A tyrosine set among leucine, isoleucine and methionine side chains marks the binding site on the target, an HDOD domain-containing protein from Nitrospinaceae. Every structure and outcome described here is computed, and none rests on a binding measurement.

Target sequence: MREHILEIIQEKKNIPPLPDILHRLEAKIGSPKSQVSDIAILIETEPILSGRLIQLSNSVFFGGTGCKVEKLPDAIIRLGLKMILDLAYTLELPKLFLRESALNQKKFWQHSLAVAILARLLAENLKPLNCDPDPCYLSGLMHDIGIMVFSFVIPKEYGQFLKEVRGINQPLHVLEQKRFGIAHPELGAEFIRKWWPIPSNVVLAVEKHFLQVSEKGKKFPTLLSVIMANDVANHFGMDHNISAYKEELDRGFLQSYGLTPAMLDEMIDKTRDSLHMAQEVLYK

Starting design, a 90-residue minibinder: MSSPPAREFADAVERYGDRIFYVGFGFRPPPEVLRAHLRAFKALKEDPEQRRRVVAAKLALQQARFRGASPAERRRLARRLVAALRTRSR

Folding the sequences together gives this model.
């Protein structure tokens, strides 16, 4: 089964391409010669993205009632360049995997967004983690993408599998390995390496996010931040509800990195607020 | 000599450096920093030349952050943003 699945993802016709706007936006943002107007012109080619950026810049989250933003350049100035790119990924990735019947896509992407937000918050706030927060959002957003790849390339077999394993109290990746000879962390990483120009530290987080926290994780801080974020999200009810399995939260390990109970509560509250806002602004 | 809101935001940039740009889902600068930013840009409408310099300096700092520029270069660009905020067109 493994070799068959891997053969399917080798063919360009069987895969969704990463939207060109993401490449062009990343290149334009990274160019030292770019001006706000150049970035705005590029984003204007995507009316839905444009409208969502203006709407978000006017939300209470960004001080919404004090100074209305009506034009895209002002939204870019208010939100910042990294936020623009993160929002573009957040809007575009779900569009690539439409028409899944056995999978609750809303819960899936809510979980992915929760882990993206939490991984960035952990990287930003935990000094002992010594983690660049910039790749953490995308790493969290994409960490479970292999589930979408399974649903896309073997929709009938994976859909039946999800129905059969719903009540089983074992980790999803263990059950996938037994049934298909490959699990979603590896499949997602293989797919991204082949087809999407994604940085290697993001791909590593996708490939290894199932690992438990450990002191060895200091060598791979983006990965460690995603593992910690995923554990927190699952423990506090921000999971994708695909499997009955619930991982225990290693509070001692988290606290050894400076994550106090008060900080954890604050991060959970911020994440829930952001999920609520994202659904009201980003997803109709 | 610049407007009080522009000076208030300059003070925020001095305090936070390039960390004023870690605005995103679940994660934002203190409310007083956000208010200072919004008030500064509202006031800058009255001085289009200063606004242009401030926008350019802010973008340069954001791009330096995005490309992984050194802490020293990011500090230098933050100081340029502060200077732009504190110097009106005359």
């Amino acid at each position: 089964m493994r070799e068959h699945i891997l053969e399917i993802i080798q063919e360009k016709k069987n895969i969704p391409p990463l939207p060109d706007i993401l490449h062009r936006l990343e290149a334009k943002i990274g160019s030292p010669k770019s001006q706000v107007s150049d970035i705005a012109i590029l984003i204007e080619t995507e009316p839905i993205l444009s409208g969502r950026l203006i709407q978000l810049s006017n939300s209470v989250f960004f001080g919404g009632t004090g100074c209305k933003v009506e034009k895209l350049p002002d939204a870019i100035i208010r939100l910042g360049l990294k936020m623009i790119l993160d929002l573009a990924y957040t809007l575009e990735l779900p569009k690539l995997f439409l028409r899944e019947s056995a999978l609750n896509q809303k819960k899936f992407w809510q979980h992915s967004l929760a882990v993206a937000i939490l991984a960035r918050l952990l990287a930003e706030n935990l000094k002992p983690l010594n983690c660049d927060p910039d790749p953490c959002y995308l790493s969290g957003l994409m960490h479970d993408i292999g589930i979408m790849v399974f649903s896309f390339v073997i929709p009938k077999e994976y859909g039946q599998f999800l129905k059969e394993v719903r009540g089983i109290n074992q980790p999803l990746h263990v059950l996938e390995q037994k049934r298909f000879g490959i699990a979603h962390p590896e499949l997602g990483a293989e797919f991204i390496r082949k087809w999407w120009p994604i940085p290697s530290n993001v791909v590593l987080a996708v490939e290894k996010h199932f690992l438990q926290v450990s002191e060895k994780g200091k060598k791979f801080p983006t990965l460690l931040s995603v593992i910690m974020a995923n554990d927190v999200a699952n423990h506090f009810g921000m999971d994708h509800n695909i499997s009955a399995y619930k991982e225990e939260l290693d509070r001692g390990f988290l606290q050894s990195y400076g994550l106090t109970p008060a900080m954890l509560d604050e991060m959970i509250d911020k994440t829930r607020d952001s999920l609520h806002m994202a659904q009201e602004v980003l997803y109709k | 000599m610049s407007s009080p809101p522009a000076r208030e935001f300059a003070d925020a940039v001095e305090r936070y450096g390039d960390r004023i740009f870690y605005v995103g889902f679940g994660f934002r600068p203190p409310p007083e920093v956000l208010r200072a930013h919004l008030r500064a840009f509202k006031a800058l409408k009255e001085d289009p030349e200063q606004r242009r310099r401030v926008v350019a300096a802010k973008l340069a700092l954001q791009q330096a952050r995005f490309r992984g520029a050194s802490p020293a270069e990011r500090r230098r660009l933050a100081r340029r943003l502060v200077a732009a905020l504190r110097t009106r067109s005359r």

At the start, binder Phe25 reaches from a loop into the hydrophobic pocket around target Tyr137, Met83 and Ile117. Binder helices 2 and 3 cover target Ile77, Arg78 and Leu81, and helix 3 continues toward target Ile29. Each trial alters the working design, the best binder so far, and is judged against it.

Trial 1 combines Tyr22Trp and Phe25Tyr in the loop with Phe66Gln in helix 3, and is computed to be strongly unfavorable. No reliable pose emerges. Burying a hydroxyl in the pocket may be costly, as may losing the ring that lay against target Ile29 and Leu85, but these effects cannot be separated.

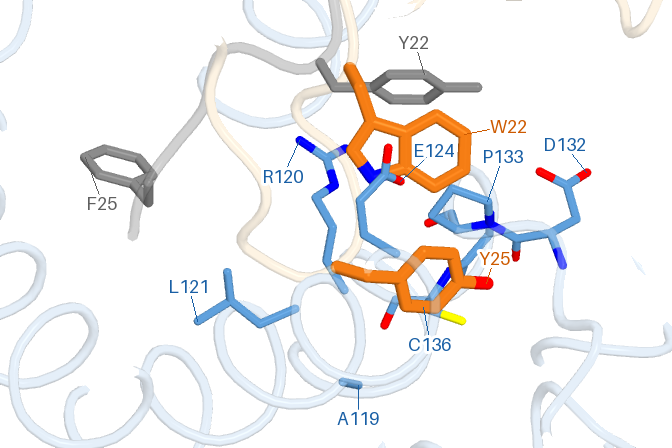
Phe25Tyr and Tyr22Trp, overlaid on the earlier pose near target Arg120, Leu121 and Glu124, with old side chains gray, new ones orange and target residues blue. The close-ups each come from a single predicted structure, whose polar contacts are dashed; only those that persist from model to model count as bonds in the text.

In trial 2, His37Gln in helix 2 with Lys58Asp and Leu59Phe in helix 3 is computed to be favorable. Binder Phe59 keeps the leucine's contacts with target Gln35, Val36 and Leu81 and adds Ser34 and Ile39. This broader packing plausibly outweighs the hydrogen bond lost between binder position 58 and the target Ile77 backbone, while binder position 37 stays peripheral. All three changes are kept.

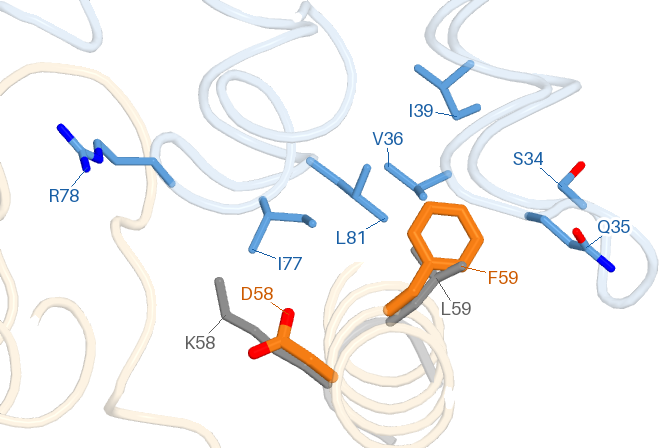
Leu59Phe and Lys58Asp beside target Val36, Ile39, Ile77 and Leu81.

Trial 3 introduces Pro4Ser in helix 1 and Arg51Tyr and Phe66Arg in helix 3, with an unfavorable computed result. Binder position 51 trades a salt bridge with target Asp74 for a hydrogen bond, although binder Lys45 takes up the bridge. Binder Arg66 pairs with target Glu26 but gives up packing on Ile29, and binder Arg19 loses its bridge to target Glu124. Binder position 4 stays off the interface. The new charge pairs apparently fail to repay the losses.

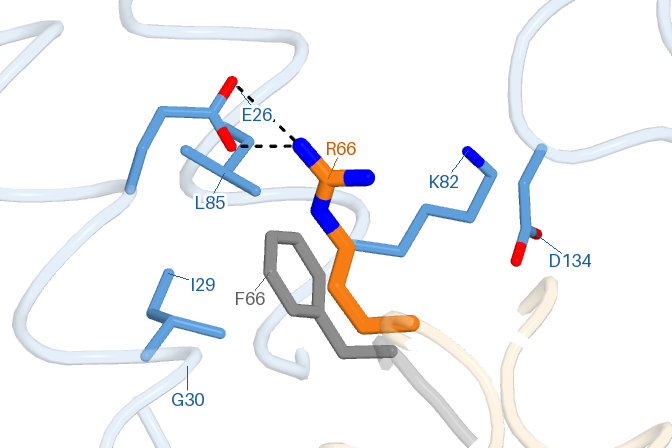
Phe66Arg with target Glu26, Ile29, Lys82 and Leu85.

Phe59Asn and Phe66Met, both in helix 3, make up trial 4 and are computed to be highly unfavorable. The binder cannot be placed with confidence. A small polar amide is probably a poor substitute for the ring covering target Val36, Ile39 and Leu81, though the methionine may contribute.

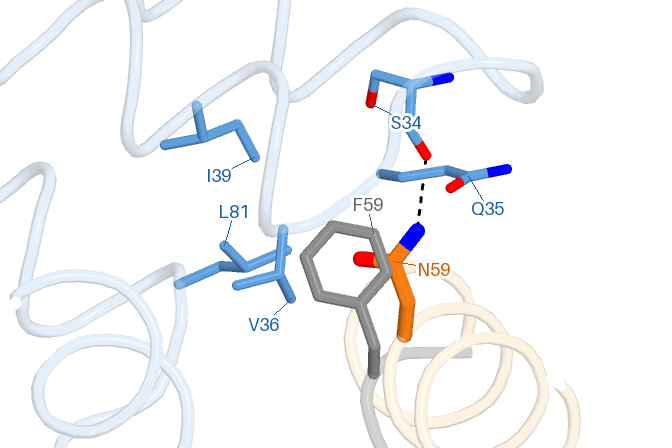
Phe59Asn with target Val36, Ile39 and Leu81.

Trial 5, with Leu34Met in helix 2 and Gln63Phe and Arg65Tyr in helix 3, is computed to be strongly unfavorable. Phenylalanine cannot supply the hydrogen bonds that binder Gln63 makes to the backbone of target Ile29 and Ser31. With no dependable pose for the variant, that explanation is tentative.

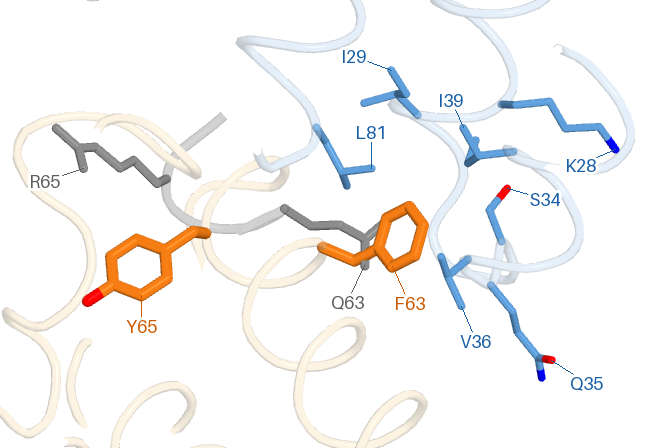
Gln63Phe and Arg65Tyr near target Lys28, Ile29 and Ser34.

For trial 6, Phe27Ala in the loop and Phe41Tyr in helix 2 are computed to be favorable, and both enter the working design. Binder Tyr41 rests on target Ile77 as the phenylalanine did, while binder Ala27 only grazes target Glu124, where the ring had packed. A possible repulsion between binder Arg65 and target Arg120 disappears, but so does the salt bridge of binder Arg19. The contacts do not clearly explain the gain.

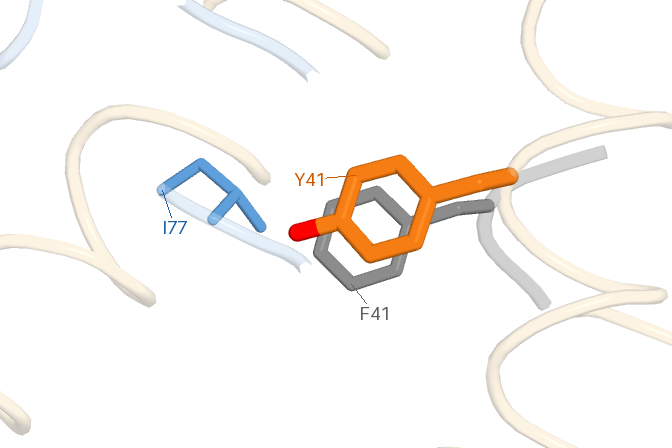
Phe41Tyr beside target Ile77.

Trial 7 joins Tyr41Phe and Glu46Asp in helix 2 to Gln62Tyr in helix 3, and the set is computed to be markedly unfavorable. In the working design, binder Gln62 hydrogen-bonds to the backbone of target Ile77 and Leu81, and binder Glu46 has no lasting contact. Disturbing those bonds may matter, but the pose is too uncertain to assign a cause.

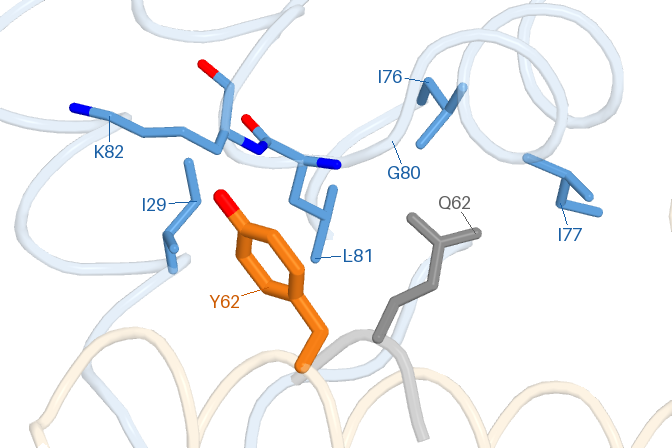
Gln62Tyr with target Ile77, Gly80 and Leu81.

In trial 8, Val23Glu in the loop, Gln37Asn in helix 2 and Arg67Lys in helix 3 are computed to be favorable. Where valine had no stable partner, binder Glu23 forms a salt bridge with target Lys82 and a backbone hydrogen bond to target Arg120. These may offset its closeness to the like-charged target Glu124. Binder Lys67 settles against target Gly30, and binder Asn37 leaves the interface. All three changes carry forward.

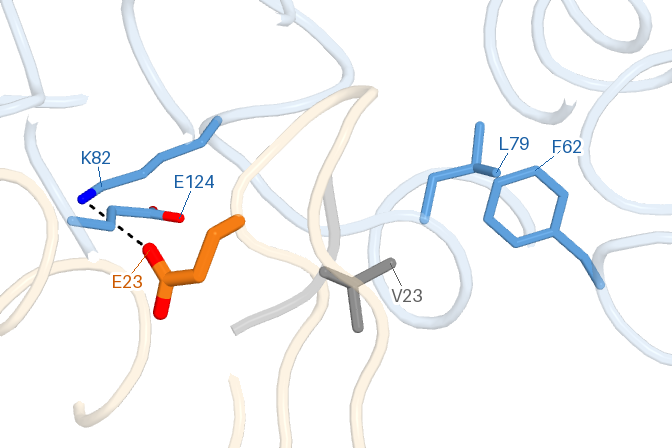
Val23Glu with target Phe62, Leu79, Lys82 and Glu124.

Trial 9 tests Tyr22Ile and Glu23Arg in the loop with Phe66Leu in helix 3, and is computed to be unfavorable. Binder Ile22 loses the tyrosine's packing on target Phe62 and its hydrogen bond to the target Phe61 backbone. Binder Arg23 exchanges the bridge to target Lys82 for bonds to the backbone of target Ile77 and Arg78, while binder Leu66 moves from target Ile29 and Leu85 to Leu81 and Lys82. The lost aromatic and ionic contacts may both count.

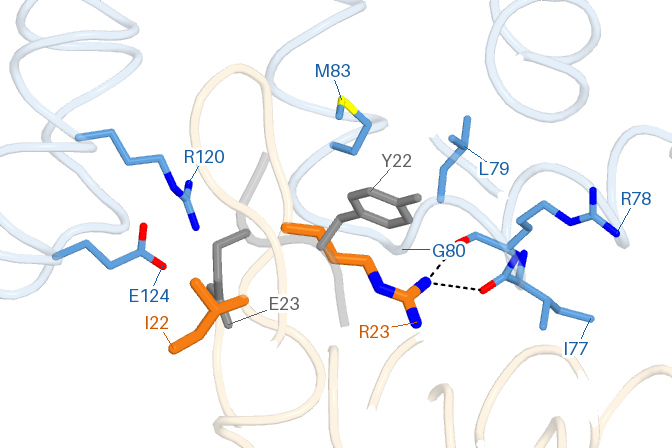
Glu23Arg and Tyr22Ile with target Ile77, Arg78, Arg120 and Glu124.

Tyr41Ser and Lys45Asp in helix 2, with Gln62Asn in helix 3, are computed to be strongly unfavorable in trial 10. Binder Ser41 no longer reaches target Ile77, and the shorter binder Asn62 keeps the backbone bond to target Leu81 but loses the one to Ile77. Binder Asp45 finds no regular partner. A loosened hold on target Ile77 is a likely cause.

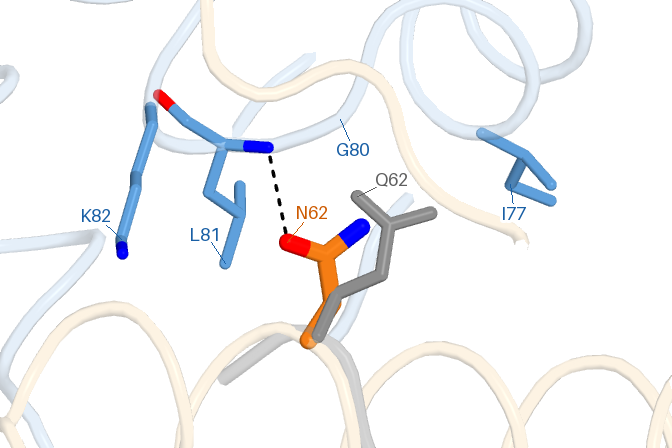
Gln62Asn beside target Ile77, Gly80 and Leu81.

Trial 11 alters the loop with Tyr22Leu, Glu23Ser and Gly24Glu, and its computed effect is unfavorable. Binder Leu22 lets go of target Phe61 and Phe62, and binder Ser23 lacks the bridge to target Lys82. Binder Glu24 pairs with target Arg120 but also approaches target Asp86, so repulsion may blunt that gain.

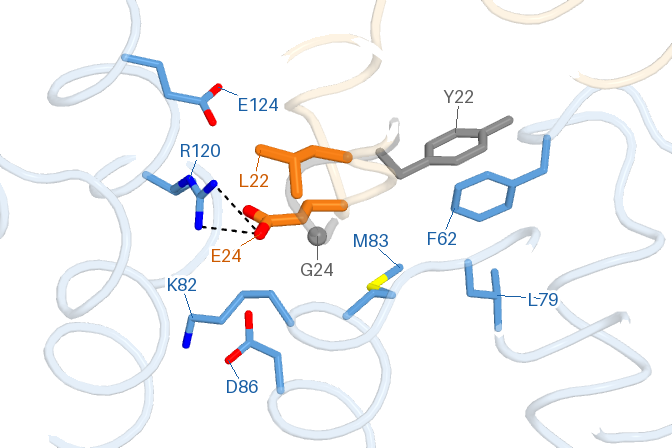
Gly24Glu and Tyr22Leu with target Phe62, Asp86 and Arg120.

In trial 12, the loop changes Tyr22Leu, Phe25Pro and Ala27Phe are computed to be highly unfavorable. Binder Pro25 retains only target Met83 from the pocket, and the backbone hydrogen bond to target Asp86 is gone. Binder Leu22 touches target Phe62 and Leu79 without the tyrosine's hydrogen bond, and binder Phe27 adds little contact. The emptied pocket is the likeliest explanation.

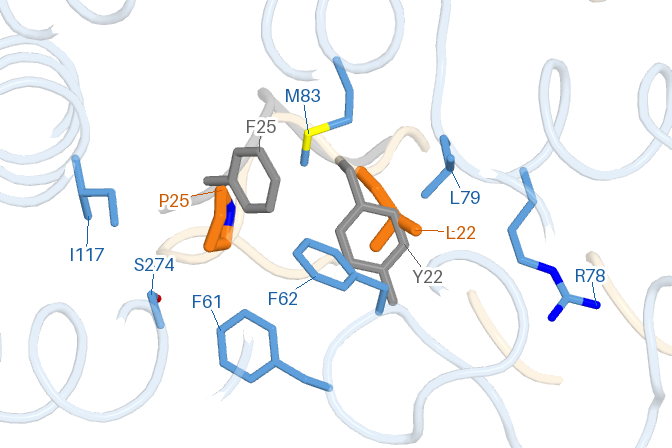
Phe25Pro and Tyr22Leu with target Phe62, Leu79, Met83 and Ile117.

Trial 13 brings together Asn37Gln in helix 2 and Gln62Tyr and Phe66Arg in helix 3; the set is computed to be favorable and is kept. The binder shifts, and its longer Gln37 now hydrogen-bonds to target Arg78 and the target Asp74 backbone. Binder Tyr62 keeps the bond to the target Leu81 backbone, though not to Ile77. Binder Arg66 leaves the target Ile29 patch to pair with target Asp134. In the loop, binder Ile20 and Phe21 engage target Arg78, while binder Glu23 loses its bonds. Gln62Tyr and Phe66Arg each appeared earlier in an unfavorable set, so their value probably depends on the accompanying residues and pose.

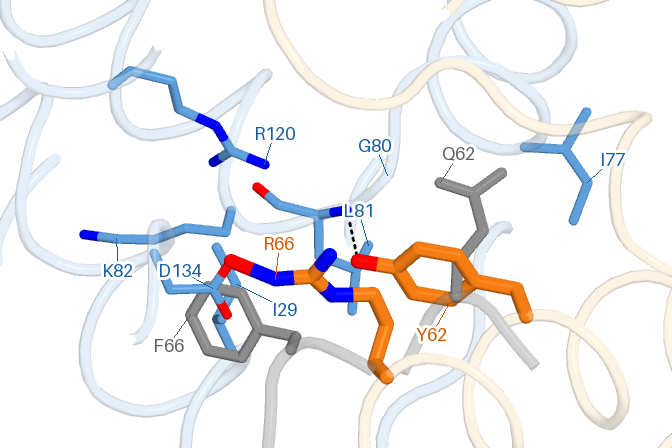
Gln62Tyr and Phe66Arg with target Gly80, Leu81 and Asp134.

For trial 14, Glu23Ala in the loop with Val55Glu and Tyr62Phe in helix 3 is computed to be strongly unfavorable. Lacking the hydroxyl, binder Phe62 loses the bond to the target Leu81 backbone and lies among target Ile29, Leu81, Lys82 and Leu85. The pose moves, and binder Ile20 and Phe21 release target Arg78. The hydroxyl may help fix the pose, although the other two changes, both at marginal contacts, cannot be excluded.

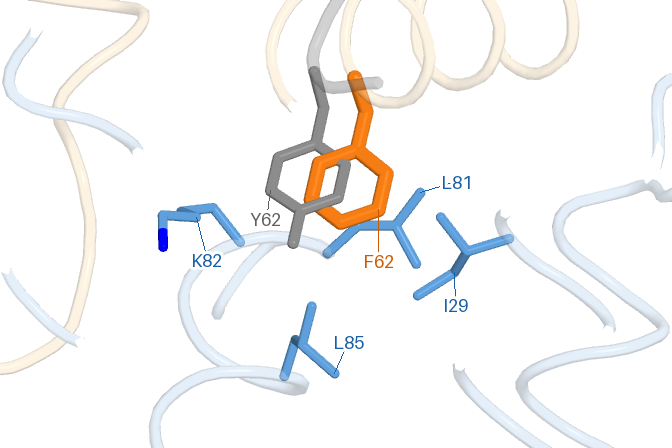
Tyr62Phe with target Ile29, Leu81, Lys82 and Leu85, the old binder overlaid on the new pose.

Trial 15 pairs Phe9Tyr in helix 1 with Phe25Leu in the loop, and is computed to be markedly unfavorable. No trustworthy pose results. Binder Phe9 only brushes target Arg78, whereas binder Phe25 is surrounded by target residues including Phe61, Met83, Ile117 and Tyr137. Leucine probably fills that space less well.

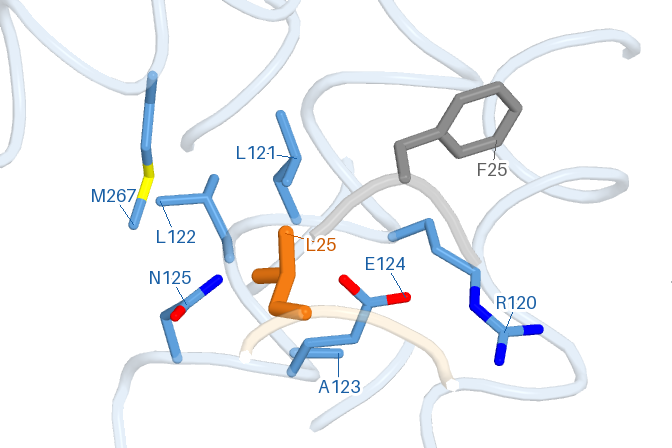
Phe25Leu, overlaid on the earlier pose near target Arg120, Leu121 and Glu124.

The best design is that of trial 13, which is computed to be far more favorable than the start and has a confidently predicted interface. It carries Val23Glu, Phe27Ala, His37Gln, Phe41Tyr, Lys58Asp, Leu59Phe, Gln62Tyr, Phe66Arg and Arg67Lys.

Final sequence: MSSPPAREFADAVERYGDRIFYEGFGARPPPEVLRAQLRAYKALKEDPEQRRRVVAADFALYQARRKGASPAERRRLARRLVAALRTRSR

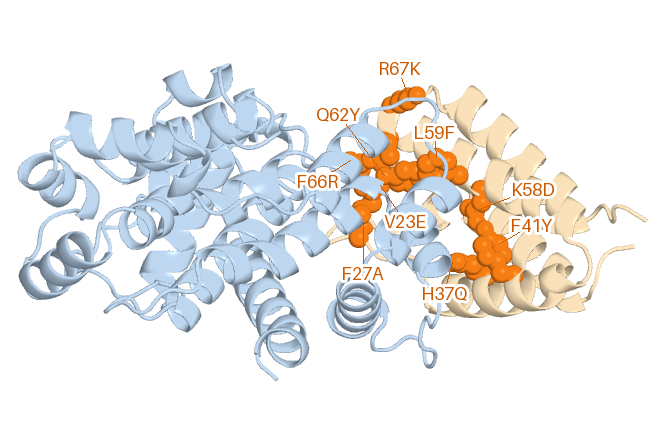
The final complex, with the target pale blue, the binder pale orange and side chains that differ from the start as orange spheres.

Against this target, the predictions favor a binder anchored by aromatic side chains: Phe25 in the pocket around target Tyr137, Tyr22 against target Phe61 and Phe62, and Phe59 over target Val36 and Leu81. Binder Leu34 and Leu38 add hydrophobic cover for target Cys67 and Val69. Around these anchors, the preferred design surrounds target Arg78 with the binder's loop backbone, Gln37 and Asp58. It also has a side chain at position 62 that can hydrogen-bond to the target Leu81 backbone and, in the final pose, an arginine at position 66 facing target Asp134.

Because every trial combines changes, these single-position preferences are inferences. The predictions disfavor sets that replace binder Phe25 or Tyr22, put small polar residues at binder positions 41 or 59, or remove side-chain hydrogen bonding from binder positions 62 or 63.